# Shaping a nanobody against a bacterial HPt domain protein

A lone tryptophan lies among the leucines and polar side chains of a mostly helical site on the target, a bacterial HPt domain-containing protein.

Target sequence: MDFKHLANELGVGEDIFIELVDSWINSTGEDIVTLESVRDASDINKAVDYAHKIKGASFQLGFNEIAEVAKSVEIRARSGSIEGLAAALGELRTKRVEIMEFRKNFPTHA

Starting nanobody: DVQLVESGGGLVQPGGSLRLSCAASESDLSLYVMAWYRQGPGEQRELVAVISRAGSTDYADSVKGRFTISRDNAKNMVYLLMSNLRPEDTAVYYCNRGVNEPWGQGTQVTVSS

All structures and binding outcomes here are computed, not measured. Numbering is sequential along each chain and follows no antibody scheme.

At the start, the binder's CDR1 residue V33 rests against target E19 and L20, and framework L47 against target L10. In CDR2, V50 meets target I16, R53 forms a salt bridge with target E19, and D58 lies on target V12 and I16 while hydrogen-bonding to the G13 backbone. In CDR3, V99 contacts target A57, Q60 and L61, N100 hydrogen-bonds to target S23, and E101 leans on target K53. Each variant is compared with the working design, the best so far, and its mutations carry forward only if it takes over that role.

1. V to H at position 33, T to K at 57 and V to T at 99 are predicted to be very damaging. No reliable pose emerges. Both valines lay against partly nonpolar target surface, which may suit polar replacements poorly.

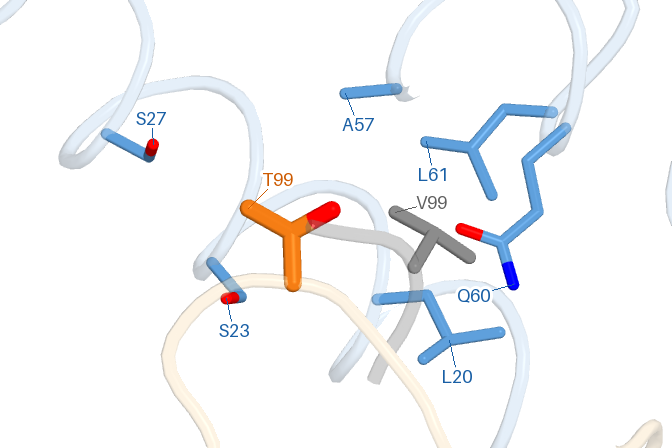
V to T at position 99 near target L20, A57, Q60 and L61, with the old side chain gray, the new one orange and the target's residues blue. Throughout, dashed lines are the polar contacts of just the one model drawn; only those that persist from model to model count as bonds in the text.

2. D to P at position 58 with V to S at 99 gives a much poorer predicted binder. The complex cannot be modelled with confidence. Proline lacks aspartate's hydrogen-bonding side chain, and serine probably covers target A57 and L61 less well than valine.

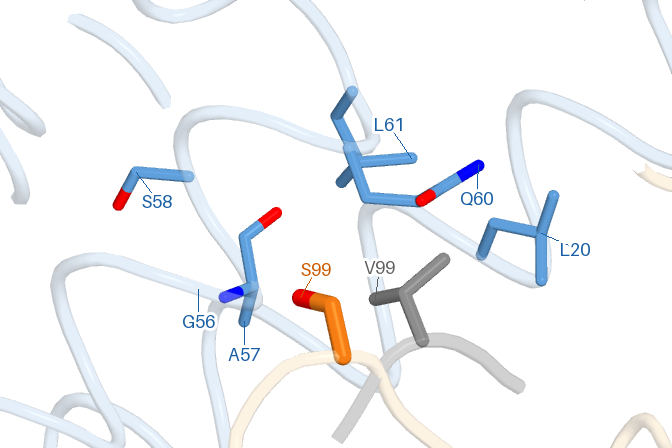
V to S at position 99, laid onto the earlier pose, near target A57, Q60 and L61.

3. S to G at position 56, T to V at 57 and Y to H at 59 are predicted to be neutral. Before and after, these CDR2 residues only graze target I16 or G11, so there is presumably little to lose. The working design stays unchanged.

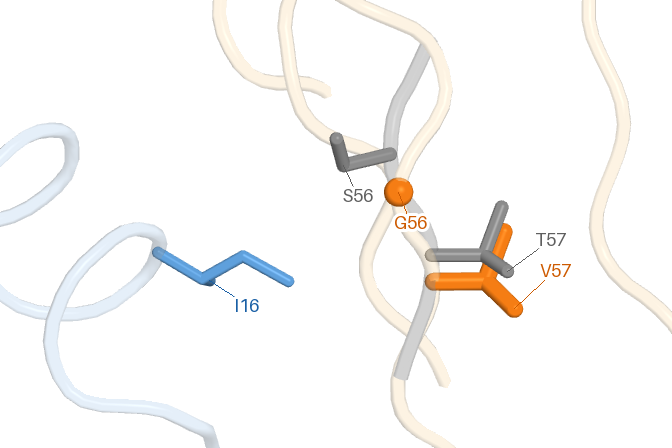
S to G at position 56 and T to V at 57, beside target I16.

4. V to E at position 50 and R to S at 53 are computed to be strongly unfavorable. No dependable pose results. Serine cannot keep the salt bridge to target E19, and glutamate would bring charge against nonpolar target I16; either could be responsible.

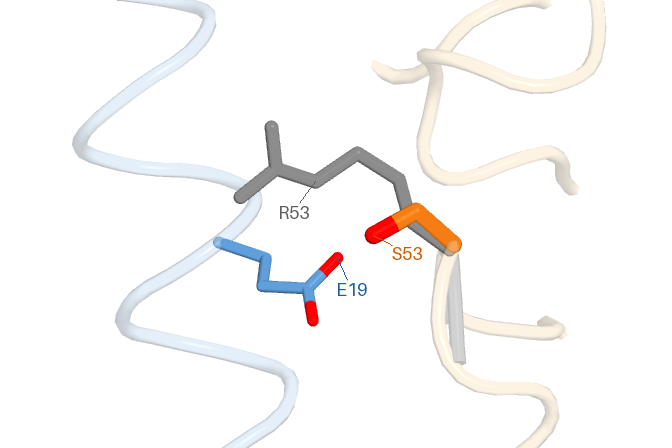
R to S at position 53, laid onto the earlier pose, beside target E19.

5. S to R at position 56 and N to H at 100 are predicted to be highly advantageous. Where serine only skimmed target I16, R56 forms a salt bridge with target D15. H100 keeps the hydrogen bond to target S23 and adds packing against it. Binder S52 also gains contact with target I16, and binder E101 with target H52. The two mutations share the credit, and both enter the working design.

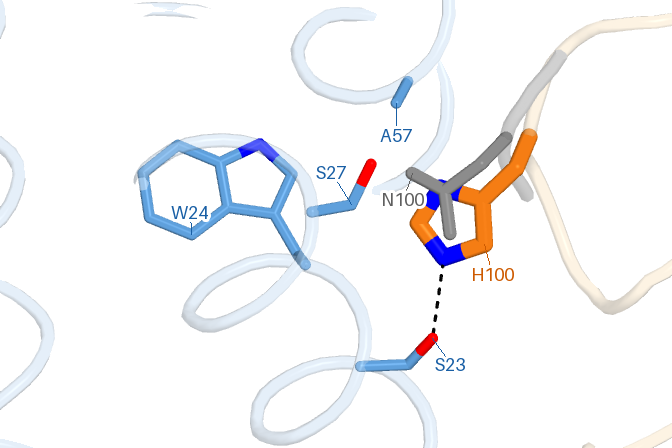
N to H at position 100, with target S23, W24, S27 and A57.

6. T to R at position 57, V to I at 99 and E to D at 101 are predicted to be very harmful. R57, like threonine, hardly reaches target I16, while I99 adds target L20 and W24 to valine's contacts. The shorter D101 lets go of target H52 and K53, and binder H100 loses its packing on target S23. These mixed changes do not single out a cause.

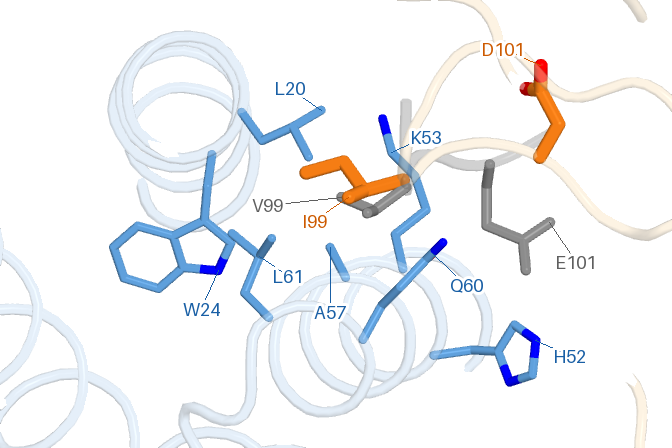
V to I at position 99 and E to D at 101, with target L20, W24, H52 and K53.

7. Y to K at position 32, V to L at 50 and R to D at 56 make a far poorer predicted binder. Its placement is uncertain. Y32 in CDR1 only brushed target S23, but aspartate would put a like charge near target D15, and leucine might crowd target V12 and I16, where valine fitted.

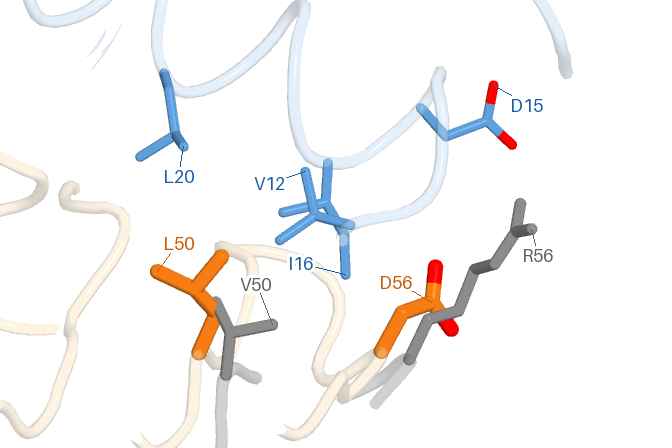
V to L at position 50 and R to D at 56, with target V12, D15, I16 and L20.

8. V to P at position 33 and D to V at 58 are predicted to be strongly deleterious. P33 retains the contacts with target E19 and L20. V58 still meets target I16 but loses the G13 hydrogen bond, and binder positions 50 and 58 both leave target V12. A looser hold on this target loop is a plausible cause.

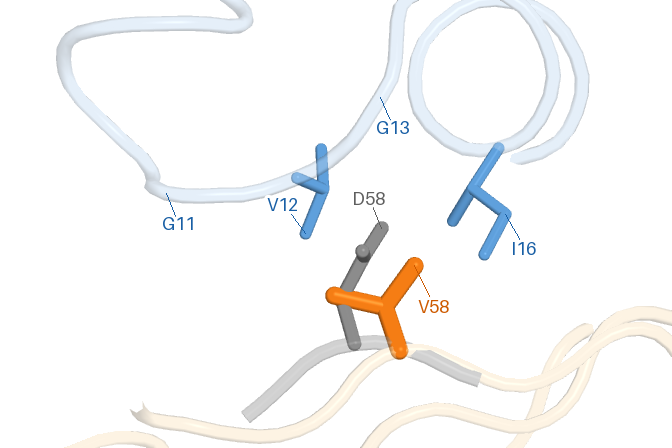
D to V at position 58, with target G11, V12, G13 and I16.

9. Y to K at position 32, R to N at 53 and H to N at 100 are computed to be very unfavorable. K32 makes no lasting contact. N100 hydrogen-bonds to target S23 and S27, shifting its packing to the latter. N53 keeps the backbone hydrogen bond to target E19 but, being uncharged, loses the salt bridge, which may be the main cost.

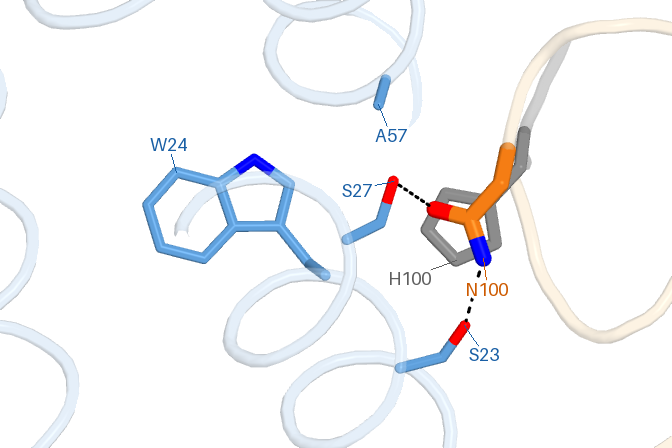
H to N at position 100, with target S23, W24, S27 and A57.

10. L to S at position 31, V to I at 33 and E to D at 101 are predicted to be beneficial. Position 31 in CDR1 has no stable contact either way. The larger I33 adds nonpolar target I16, while D101 leaves target H52 and only skirts K53. The backbones of binder R97 and V99 gain hydrogen bonds to target S23, as H100 loses its earlier one. The gains seem to outweigh the losses, and all three mutations join the working design.

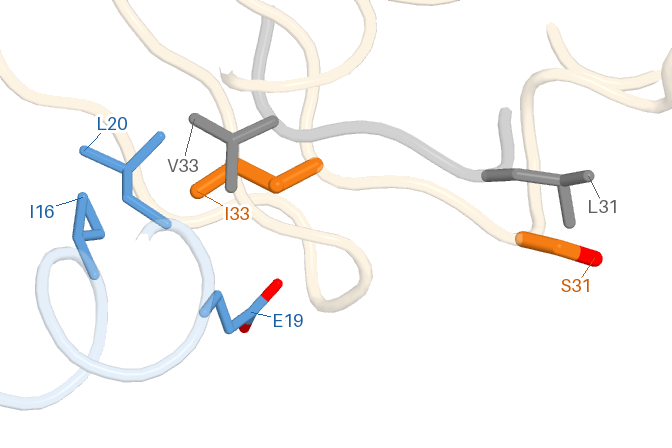
V to I at position 33 and L to S at 31, with target I16, E19 and L20.

11. I to V at position 33, D to S at 58 and H to F at 100 are predicted to be severely damaging. V33 gives up target I16, and S58 loses both its packing and the bond to target G13. F100 lies against target S23, W24, S27 and A57, but lacks histidine's hydrogen bonds to target S23, E30 and K53. Lost polar contacts in both loops may explain the result.

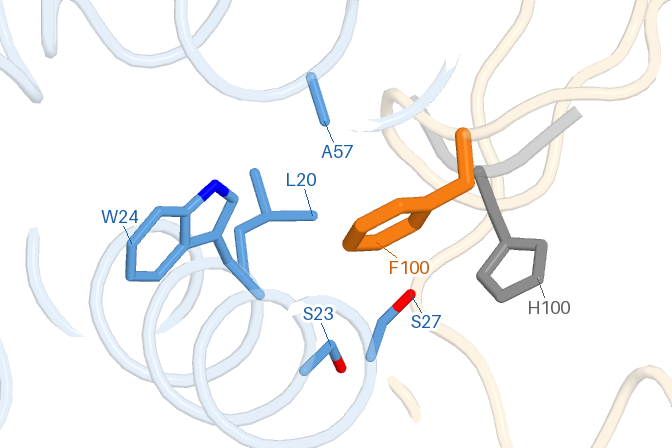
H to F at position 100, with the old binder laid onto the new pose, near target S23, W24, S27 and A57.

12. R to S at position 56 with D to P at 58 yields a much poorer predicted binder. The nanobody adopts a different pose, without the salt bridge to target D15 or the hydrogen bond to target G13. P58 keeps only target I16. Either loss could contribute to the shift.

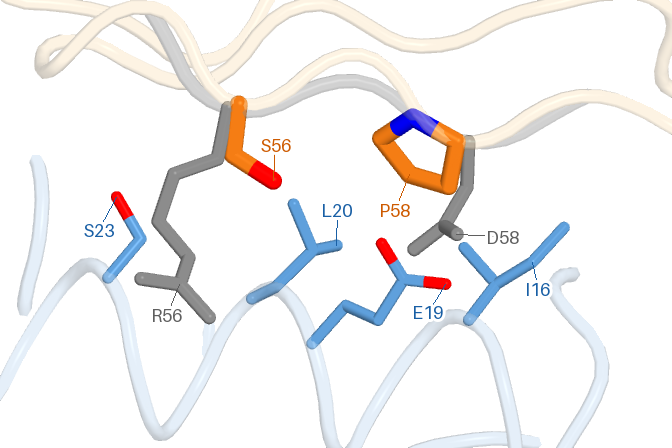
D to P at position 58 and R to S at 56, with the old binder laid onto the new pose, near target I16, E19 and S23.

13. S to D at position 52, H to Q at 100 and D to G at 101 are computed to be highly unfavorable. In CDR2, D52 presses a negative charge against target E19, which serine scarcely touched, and binder R53 loses its backbone bond to that glutamate. Repulsion is a likely factor. Q100 also retains only packing on target S27, while position 101 stays peripheral.

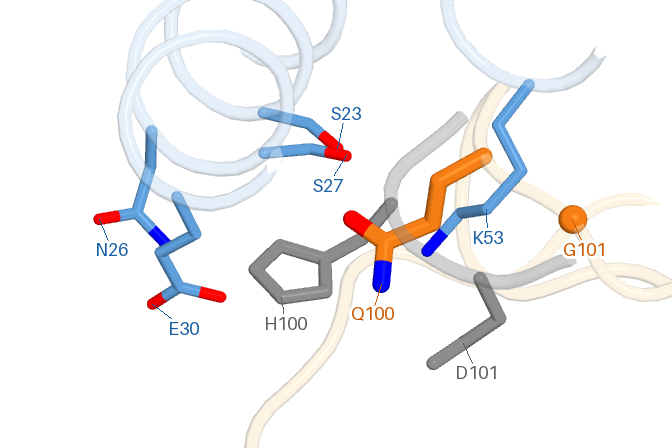
H to Q at position 100 and D to G at 101, with target S23, S27, E30 and K53.

14. I to G at position 33 and G to E at 98 are predicted to be very harmful. No trustworthy pose is found. Glycine removes the side chain that covered target I16, E19 and L20, and glutamate in CDR3 may be too large or too charged for the space beside target L20 and S23.

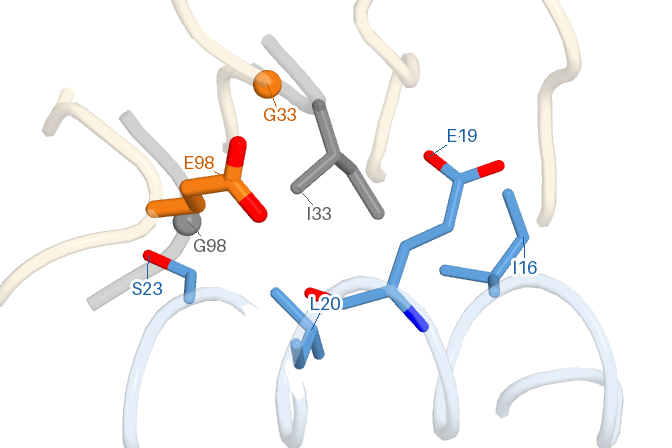
G to E at position 98 and I to G at 33, with target I16, E19, L20 and S23.

15. D to N at position 58 and V to M at 99 are predicted to be strongly deleterious. The pose is too uncertain to show why. Asparagine may not reproduce aspartate's fit at target G13, or the long methionine may not settle where valine met target W24, A57 and L61.

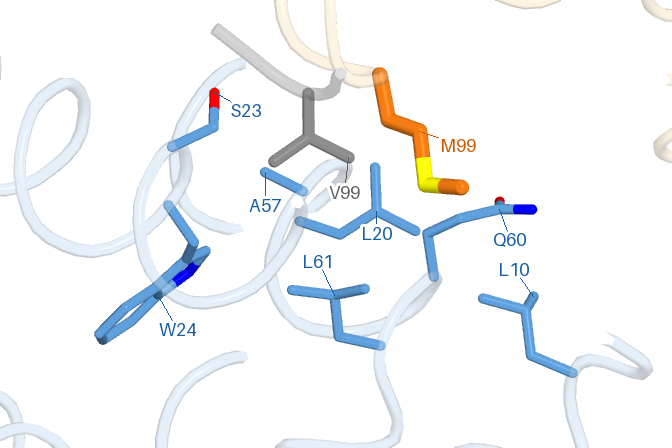
V to M at position 99, with target L20, W24, A57, Q60 and L61.

16. R to S at position 56, V to I at 99 and P to L at 102 are predicted to be helpful. S56 forfeits the salt bridge to target D15, and L102 in CDR3 loses proline's contact with target K53. However, I99 keeps valine's contacts and adds target L20. Binder R53 gains packing on target E19, and H100 bonds to the target G56 backbone, though I33 slips off target I16. Fuller packing around CDR3 may outweigh the losses, and this becomes the working design.

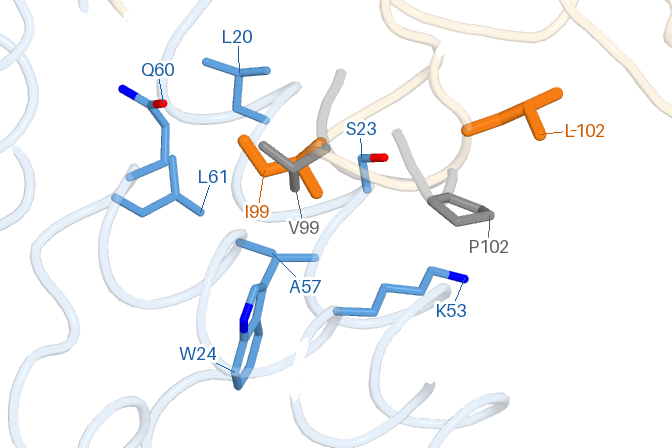
V to I at position 99 and P to L at 102, with target L20, W24, K53 and L61.

Variant 16 is the best overall and a far better predicted binder than the start. It carries S31, I33, I99, H100, D101 and L102, with position 56 back to serine.

Final sequence: DVQLVESGGGLVQPGGSLRLSCAASESDLSSYIMAWYRQGPGEQRELVAVISRAGSTDYADSVKGRFTISRDNAKNMVYLLMSNLRPEDTAVYYCNRGIHDLWGQGTQVTVSS

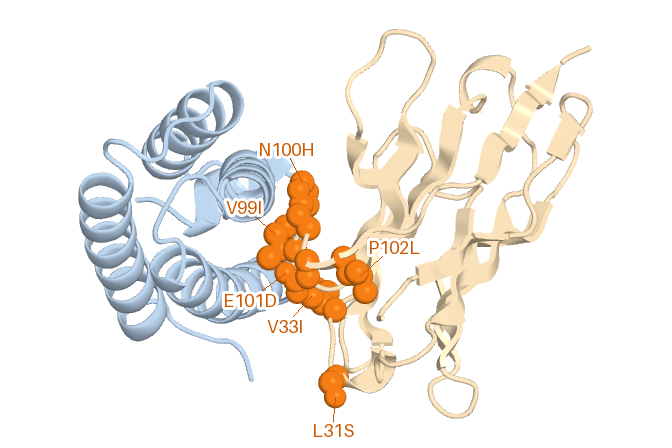
The final complex, with the target pale blue, the binder pale orange and side chains that differ from the start as orange spheres.

The predictions favor branched nonpolar side chains on the target's helices: I33 against target E19 and L20, V50 against target I16, and valine or isoleucine at 99 against target W24, A57 and L61. Framework Y37 and L47 support them at target Q60 and L10. Context matters, since I99 and D101 appear together in both the final design and a much poorer predicted binder.

Around that core, the predictions favor R53 paired with target E19, D58 bonded to the target G13 backbone, and H100, which finally packs against and hydrogen-bonds to target G56, A57 and Q60. The salt bridge to target D15 appears dispensable. They disfavor replacing R53 or D58, placing acidic residues at 50, 52 or 98, and making 33 or 99 tiny or polar, although each of these was tried only alongside other mutations.